The target is 6-phosphogluconolactonase from Gammaproteobacteria.

Target sequence: SFLDHAPAATFIPLVRPGKQLPECVHTANLQATHAEPACLAVMGMGGDGHTASLFPGSTDLPKALASPQPYASLDATGCPGANQWPLRITLTPAGLAPIPTRLLLLRGKQKLDVLQAALAGEDISEYPIRVALQQPGPRLRVHWCR

Starting minibinder: MEIDVENIKNDDDIGIVVYPRLSKKDQKKLNKVIDDFFEEVEKSGLDKLPITTIVEKLIKAVIKFLKKL

Modelled complex:
Amino acid sequence: SFLDHAPAATFIPLVRPGKQLPECVHTANLQATHAEPACLAVMGMGGDGHTASLFPGSTDLPKALASPQPYASLDATGCPGANQWPLRITLTPAGLAPIPTRLLLLRGKQKLDVLQAALAGEDISEYPIRVALQQPGPRLRVHWCR
Amino acid sequence: MEIDVENIKNDDDIGIVVYPRLSKKDQKKLNKVIDDFFEEVEKSGLDKLPITTIVEKLIKAVIKFLKKL
């Protein structure tokens, strides 16, 4: 199918001269709505349990978690691990949910400990990786490297 | 498919979404390609490479598979 050449957009660095963040988010959601749903998501996780750009402690996190759209903006100012690039577009739970193969790649004991802590509870705001661990549907495929 | 490798600057921030949606049959084939890839990574000692490098190699294998469809 010609759809093999459709762009795969996972996050876009996102504040461009002459474009406002709401316009970028709108464009991302239009493209995602017009493309067929994705076949694969490949994700990492921070030491704070964030995945995509769903950072614990962001005032935008509740909006992103509740959004019915595949992408949302998020201001990660003051969040660990996001200091250099605080204004983000993130894949939302709604965007992740229809993706049938979801991979998480991690390295080291500290990340494994965070993942194990995330498995022990349900509050997605505490460890946003829980969005991928707890939803019905395809199980998260985890590849852990020493 | 578009992959912005320059924005994959650390393992924590990896977030790649690959299109398009596949039939159930082709999705199973993709899953096997992915499983075989990670089996080879483990067997060959490539799991010591940076995560971003492993992801780049994975995405190349996925693109190769998708082009055959």

All structures and outcomes here come from comparing computed models, and none was measured.

## Mutant 1

Binder Lys48, in a loop, grazes target Arg107, while Ile54, in the second helix, brushes target Leu105, Arg107 and Cys145. Is K48R+I54V predicted to help or harm binding?

Neither, really, so the starting design remains the current lead. Arg48 is just as peripheral and Val54 has no steady contact, suggesting there was little to lose.

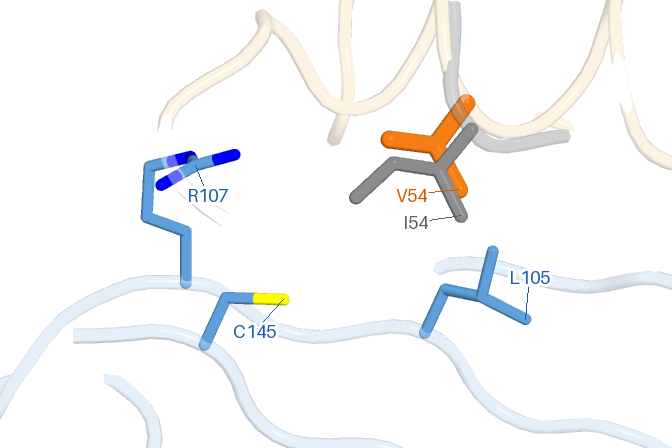
I54V beside target Leu105, Arg107 and Cys145, with the old side chain gray, the new one orange and target residues blue. Only one of the repeated predictions is pictured each time, with dashes for its possible hydrogen bonds; the description keeps to bonds found in a majority of the models.

## Mutant 2

Binder Ile14, in the second strand, rests on target Val42 and Met43 and forms a backbone hydrogen bond with Gly44. Phe38, in the first helix, lies against target Leu105 and His143. Should I14L+F38L bind more tightly or more loosely?

It is predicted to bind about as well. Leu14 keeps target Met43 and Gly44, and Leu38 meets target Leu103 and His143. These greasy surfaces seem to accept either shape.

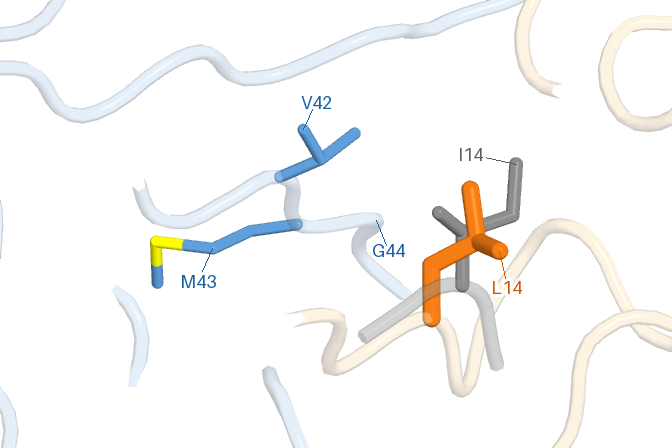
I14L with target Val42, Met43 and Gly44.

## Mutant 3

Binder Val17, in the second strand, lightly touches target residues including Tyr71 and Leu91, and loop residue Pro20 skims target Glu36 through Cys39. Would V17N+P20Y beat the current lead?

Probably not; they are modelled as even. Asn17 hydrogen-bonds to target Tyr71. Tyr20 bonds to the backbone of target Pro37, but binder Arg21 loses that same bond, so this may be merely an exchange.

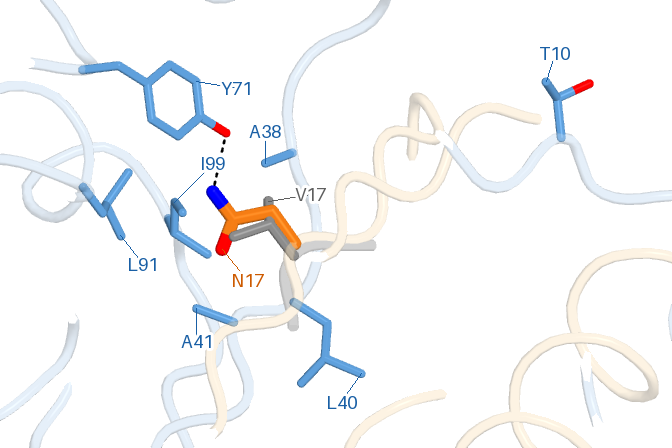
V17N among target residues including Tyr71, Leu91 and Ile99.

## Mutant 4

Binder loop residue Arg21 leans on target Glu36 and Pro37, bonding to the latter's backbone. Asp35, in the first helix, forms a salt bridge with target Arg141. What does R21A+D35N do?

Predicted binding is unchanged. Ala21 keeps those contacts and Asn35 hydrogen-bonds to target Arg141, so neither charge appears essential.

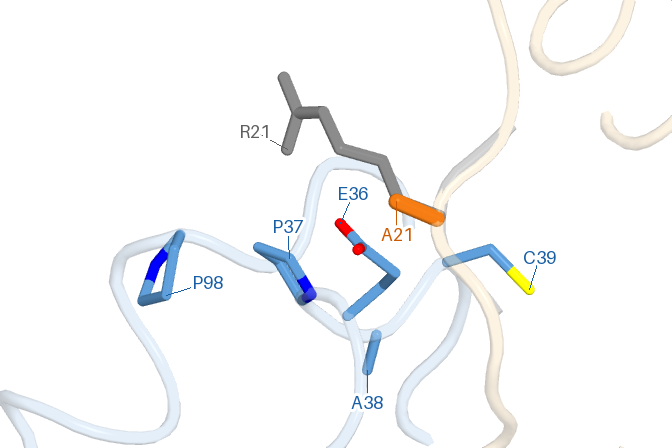
R21A near target Glu36 and Pro37.

## Mutant 5

In the binder's first strand, Glu2 barely reaches target Ala8, and Val5 has no steady partner. Does E2Q+V5I help or harm?

It is predicted to help, and becomes the current lead. Gln2 rests on target Ile12, while Ile5 lies against target Phe11 and makes backbone bonds with Ile12 and Leu14. Binder Asp4 and Glu6 also gain contacts. The strand probably pairs better with the target, though neither edit can be credited alone.

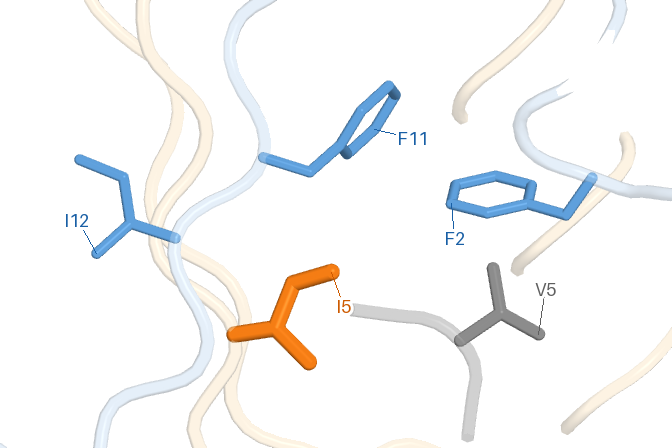
V5I with target Phe2, Phe11 and Ile12, the old binder laid onto the new pose.

## Mutant 6

Binder Ile3, in the first strand, touches target Phe11 and bonds to the backbone of Thr10 and Ile12. Asp13, in the second, hydrogen-bonds to target His50 and pairs with Arg88. Is I3Q+D13E tighter or looser than the current lead?

Looser, in the prediction, so it is dropped. The pose shifts, Gln3 has no steady contact, and Glu13 only grazes target Asn83 and Arg88. Lost strand pairing could be responsible, as could an acid too long for its site.

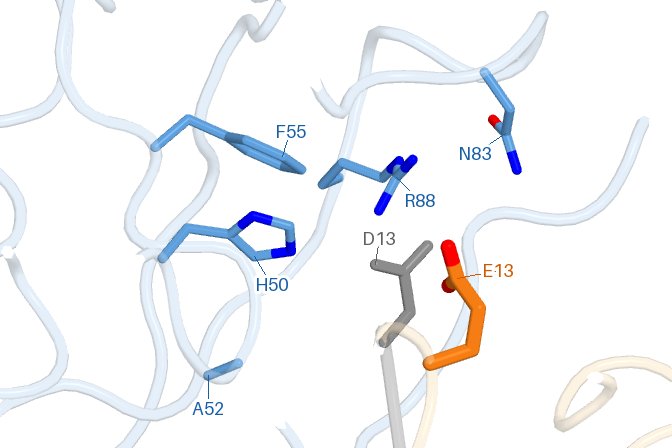
D13E near target His50, Asn83 and Arg88.

## Mutant 7

Binder Tyr19, in the second strand, covers target Ala32 and Ala35 through Ala38, while Arg21 holds target Pro37. If built, would Y19R+R21K outdo the current lead?

A tie is expected. Arg19 retains target Ala32 and Ala38 and bonds to the Glu36 backbone, while Lys21 keeps target Pro37. Arginine's long stem may partly replace the ring.

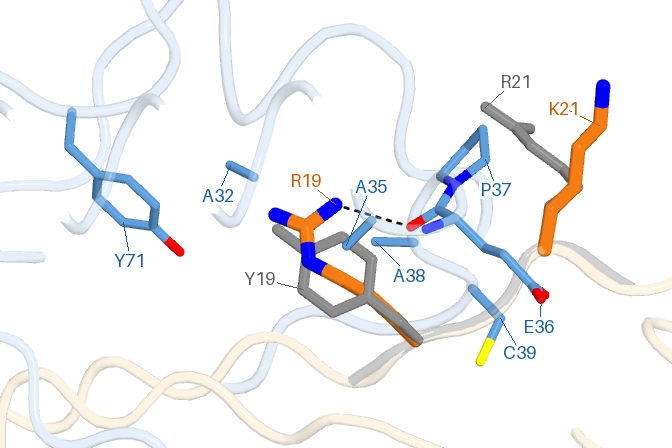
Y19R and R21K beside target Ala32 and Ala35 through Cys39.

## Mutant 8

Binder Ile3 pairs with the target strand around Phe11. Asn31, in the first helix, hydrogen-bonds to target Thr101 and touches Arg141. How does I3V+N31D fare?

Computed binding stays about level. Val3 preserves the pairing that glutamine lost, consistent with branched hydrophobic residues suiting strands. Asp31 adds a salt bridge to target Arg141 without evident benefit.

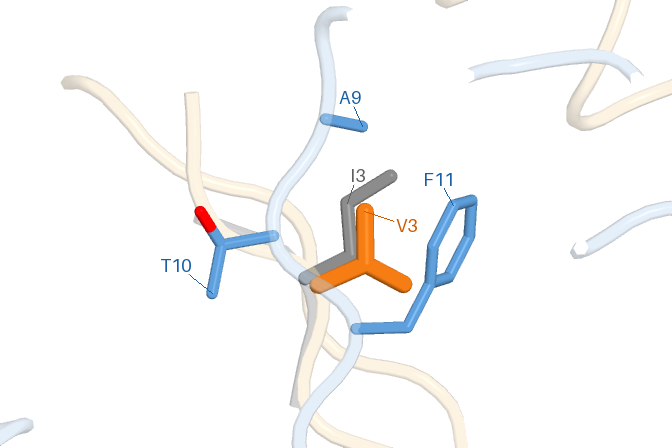
I3V beside target Ala9, Thr10 and Phe11.

## Mutant 9

Binder loop residue Leu22 sits on target Cys39, and Ile34, in the first helix, on target Leu40 and Leu103. Will L22Y+I34T help or harm?

It harms predicted binding greatly, and the current lead stands. Tyr22 has no steady contact, and Thr34 keeps only target Leu103. A bulky ring may not fit at the first site, and a small polar residue may cover the leucines poorly. Either or both could explain the loss.

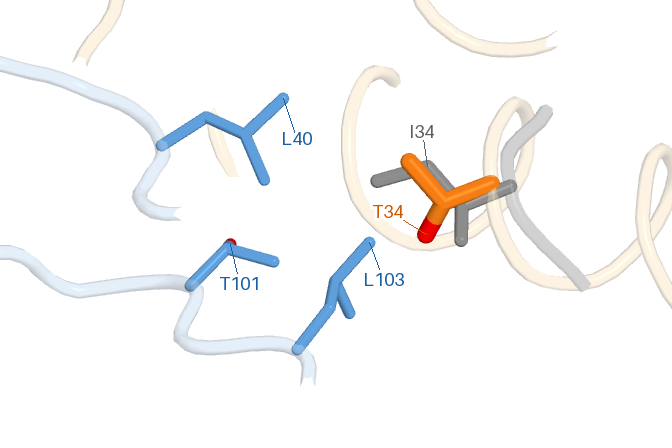
I34T with target Leu40, Thr101 and Leu103.

## Mutant 10

Binder Glu6, in the first strand, touches target Leu14, Ala52 and Ile89 and hydrogen-bonds to Ser53. Pro20 sits loosely by target Pro37. Does E6Y+P20K tighten or loosen binding?

It is modelled as tighter and becomes the current lead. Tyr6 keeps the nonpolar contacts and adds target Tyr71, Thr90 and Leu91, while binder Asn7 takes over bonding to target Ser53. Lys20 takes the backbone bond to target Pro37 from binder Arg21. A ring plausibly suits this largely hydrophobic pocket better than an acid, but the edits were not tested separately.

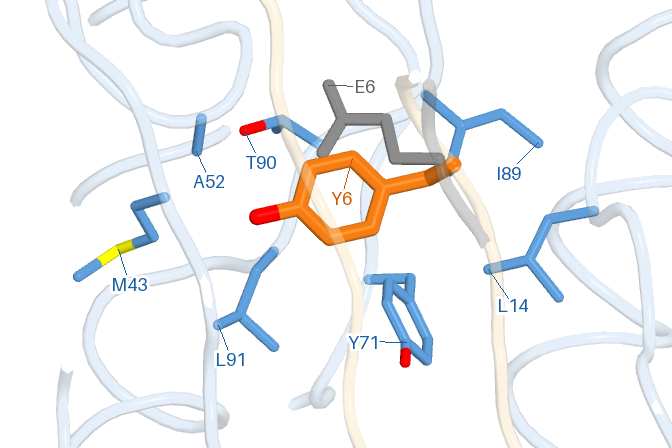
E6Y among target Leu14, Ala52, Tyr71, Ile89, Thr90 and Leu91.

## Mutant 11

Binder Ile5 rests on target Phe11, and Val18, in the second strand, on target Cys39 and Leu40. Both make backbone bonds too. Would I5D+V18N surpass the current lead?

Probably not; it is predicted to fall short. The pose shifts, Asp5 barely meets target Phe11, and Asn18 moves to target Thr10 and Glu36. Polar side chains likely suit these hydrophobic strand positions poorly.

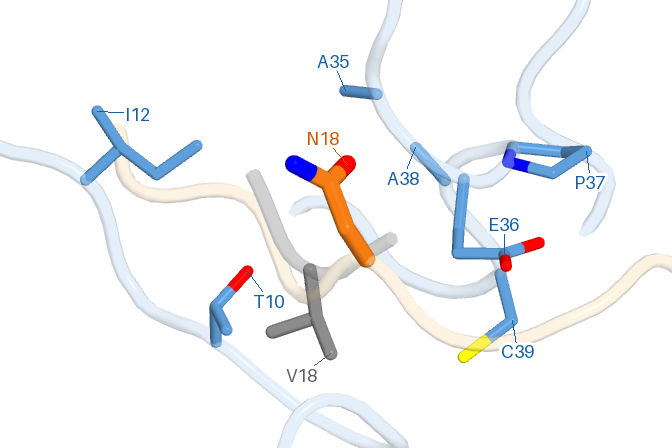
V18N near target Thr10, Glu36 and Cys39.

## Mutant 12

Binder Leu22 and first-helix residue Leu30 both touch target Cys39. What comes of L22P+L30M?

Predicted binding holds steady. Both replacements retain target Cys39, and Met30 also reaches Thr101. Unlike tyrosine, compact proline seems able to preserve the contact at position 22.

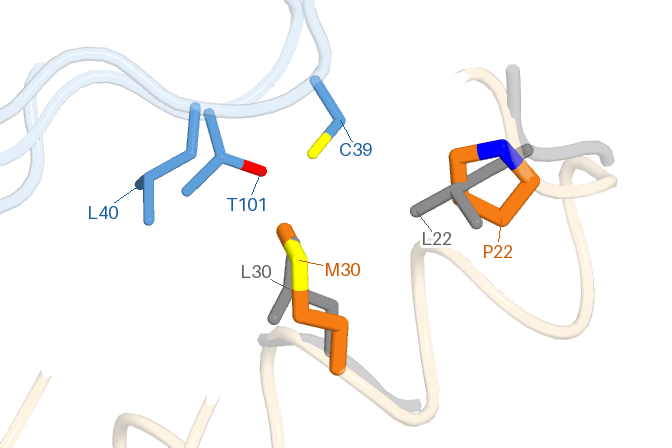
L22P and L30M with target Cys39, Leu40 and Thr101.

## Mutant 13

Binder Asp35 pairs with target Arg141, and the backbone of loop residue Asp47 bonds to target Arg107. Is D35Y+D47E helpful or harmful?

Neither, by prediction. Glu47 keeps its backbone bond, while Tyr35 has no steady contact. The salt bridge again looks dispensable.

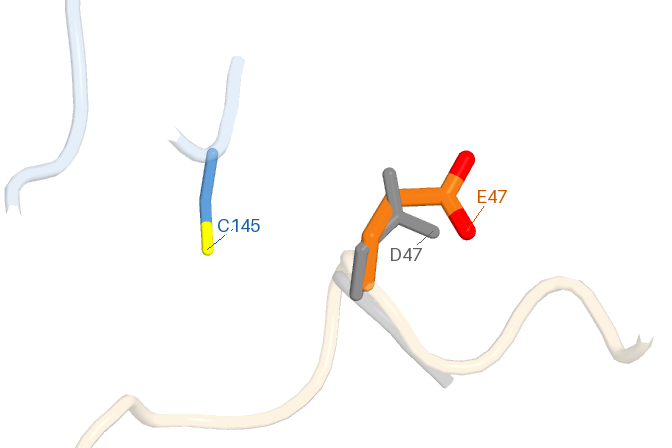
D47E near target Cys145.

## Mutant 14

Binder Val17 now rests on target Leu91, and Val18 on target Cys39 and Leu40. Should V17K+V18A hold more tightly or more loosely?

More loosely, the models suggest, so it is set aside. Lys17 touches target Ala38, Leu91 and Ile99, while Ala18 keeps its backbone bonds but loses its packing. That loss may matter, as may placing a charge among hydrophobic residues.

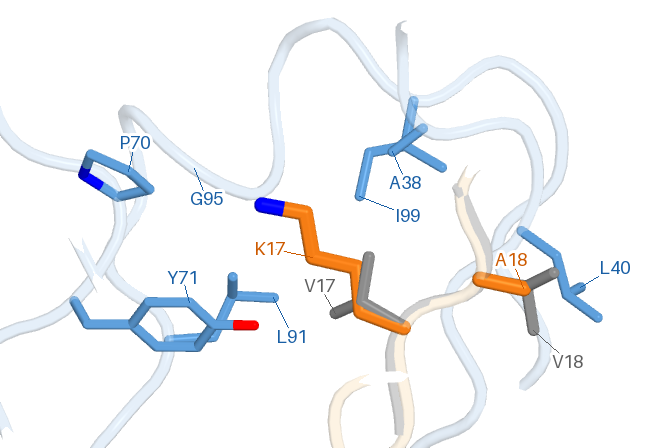
V17K and V18A near target Ala38, Leu40, Leu91 and Ile99.

## Mutant 15

Binder Phe38 contacts target Leu105 and His143, and Val62, in the second helix, target Leu40. Could F38A+V62I beat the current lead?

Probably not; they are computed to be even. Ala38 retains only target His143, and Ile62 barely reaches target Leu40. The contacts do not clearly explain why losing the ring costs so little.

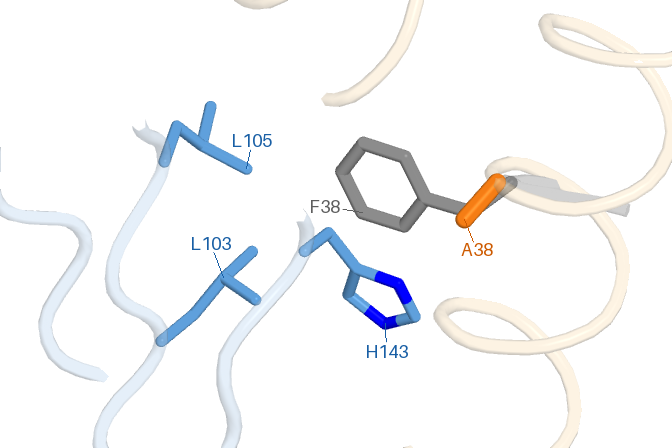
F38A with target Leu103, Leu105 and His143.

## Mutant 16

Binder loop residue Asp12 lies on target Met45 and Gly46, bonds to the Met45 backbone and pairs with Lys111. Lys48 grazes target Arg107. What is the effect of D12H+K48R?

Modelled binding is essentially unchanged. His12 loses only the salt bridge, and Arg48 stays peripheral. Backbone fit may matter more than charge here.

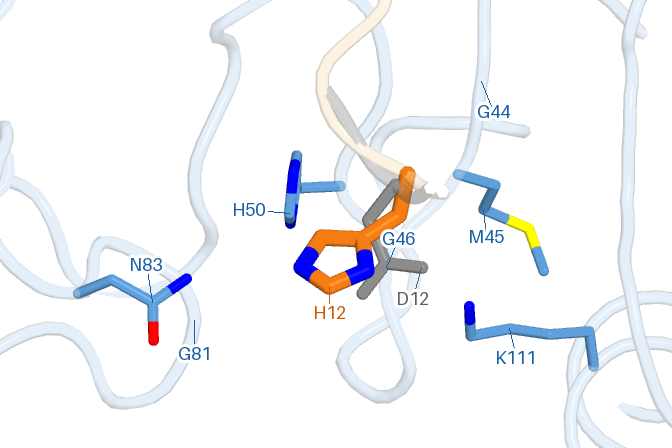
D12H near target Met45, Gly46 and Lys111.

## What the predictions favor

The best design is mutant 10, carrying E2Q+V5I+E6Y+P20K. It is predicted to bind far better than the start, with a confidently modelled interface.

Final sequence: MQIDIYNIKNDDDIGIVVYKRLSKKDQKKLNKVIDDFFEEVEKSGLDKLPITTIVEKLIKAVIKFLKKL

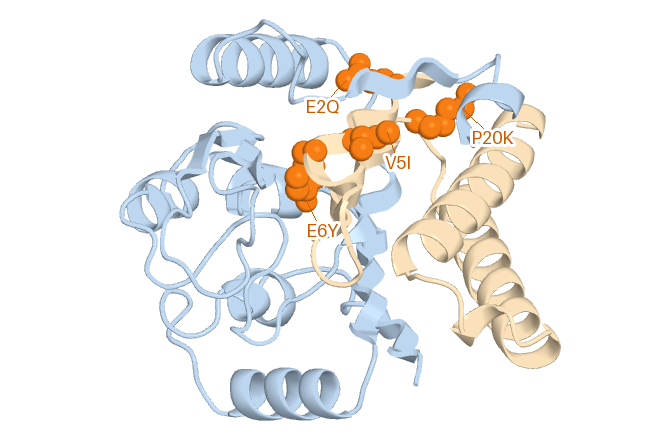
The final complex, with the target pale blue, the binder pale orange and side chains that differ from the start as orange spheres.

The predictions favor two binder strands paired with the target's backbone, one along Thr10 to Leu14 and the other along Cys39 to Gly44. They favor branched hydrophobic residues at binder positions 3, 5 and 18, and tyrosine at 6 for the pocket around target Tyr71 and Leu91. Binder Asp13 is worth keeping against target His50 and Arg88, as are Ile34 over the target's leucines and a leucine or proline at 22.

Binder positions 12, 21, 35, 38 and 48 appear tolerant, and an extra salt bridge to target Arg141 brings no predicted gain. Because the edits came in pairs, individual blame is uncertain, but the models argue against polar residues at binder positions 3, 5 and 34, a small or polar residue at 18, lysine at 17, a longer acid at 13 and a bulky ring at 22.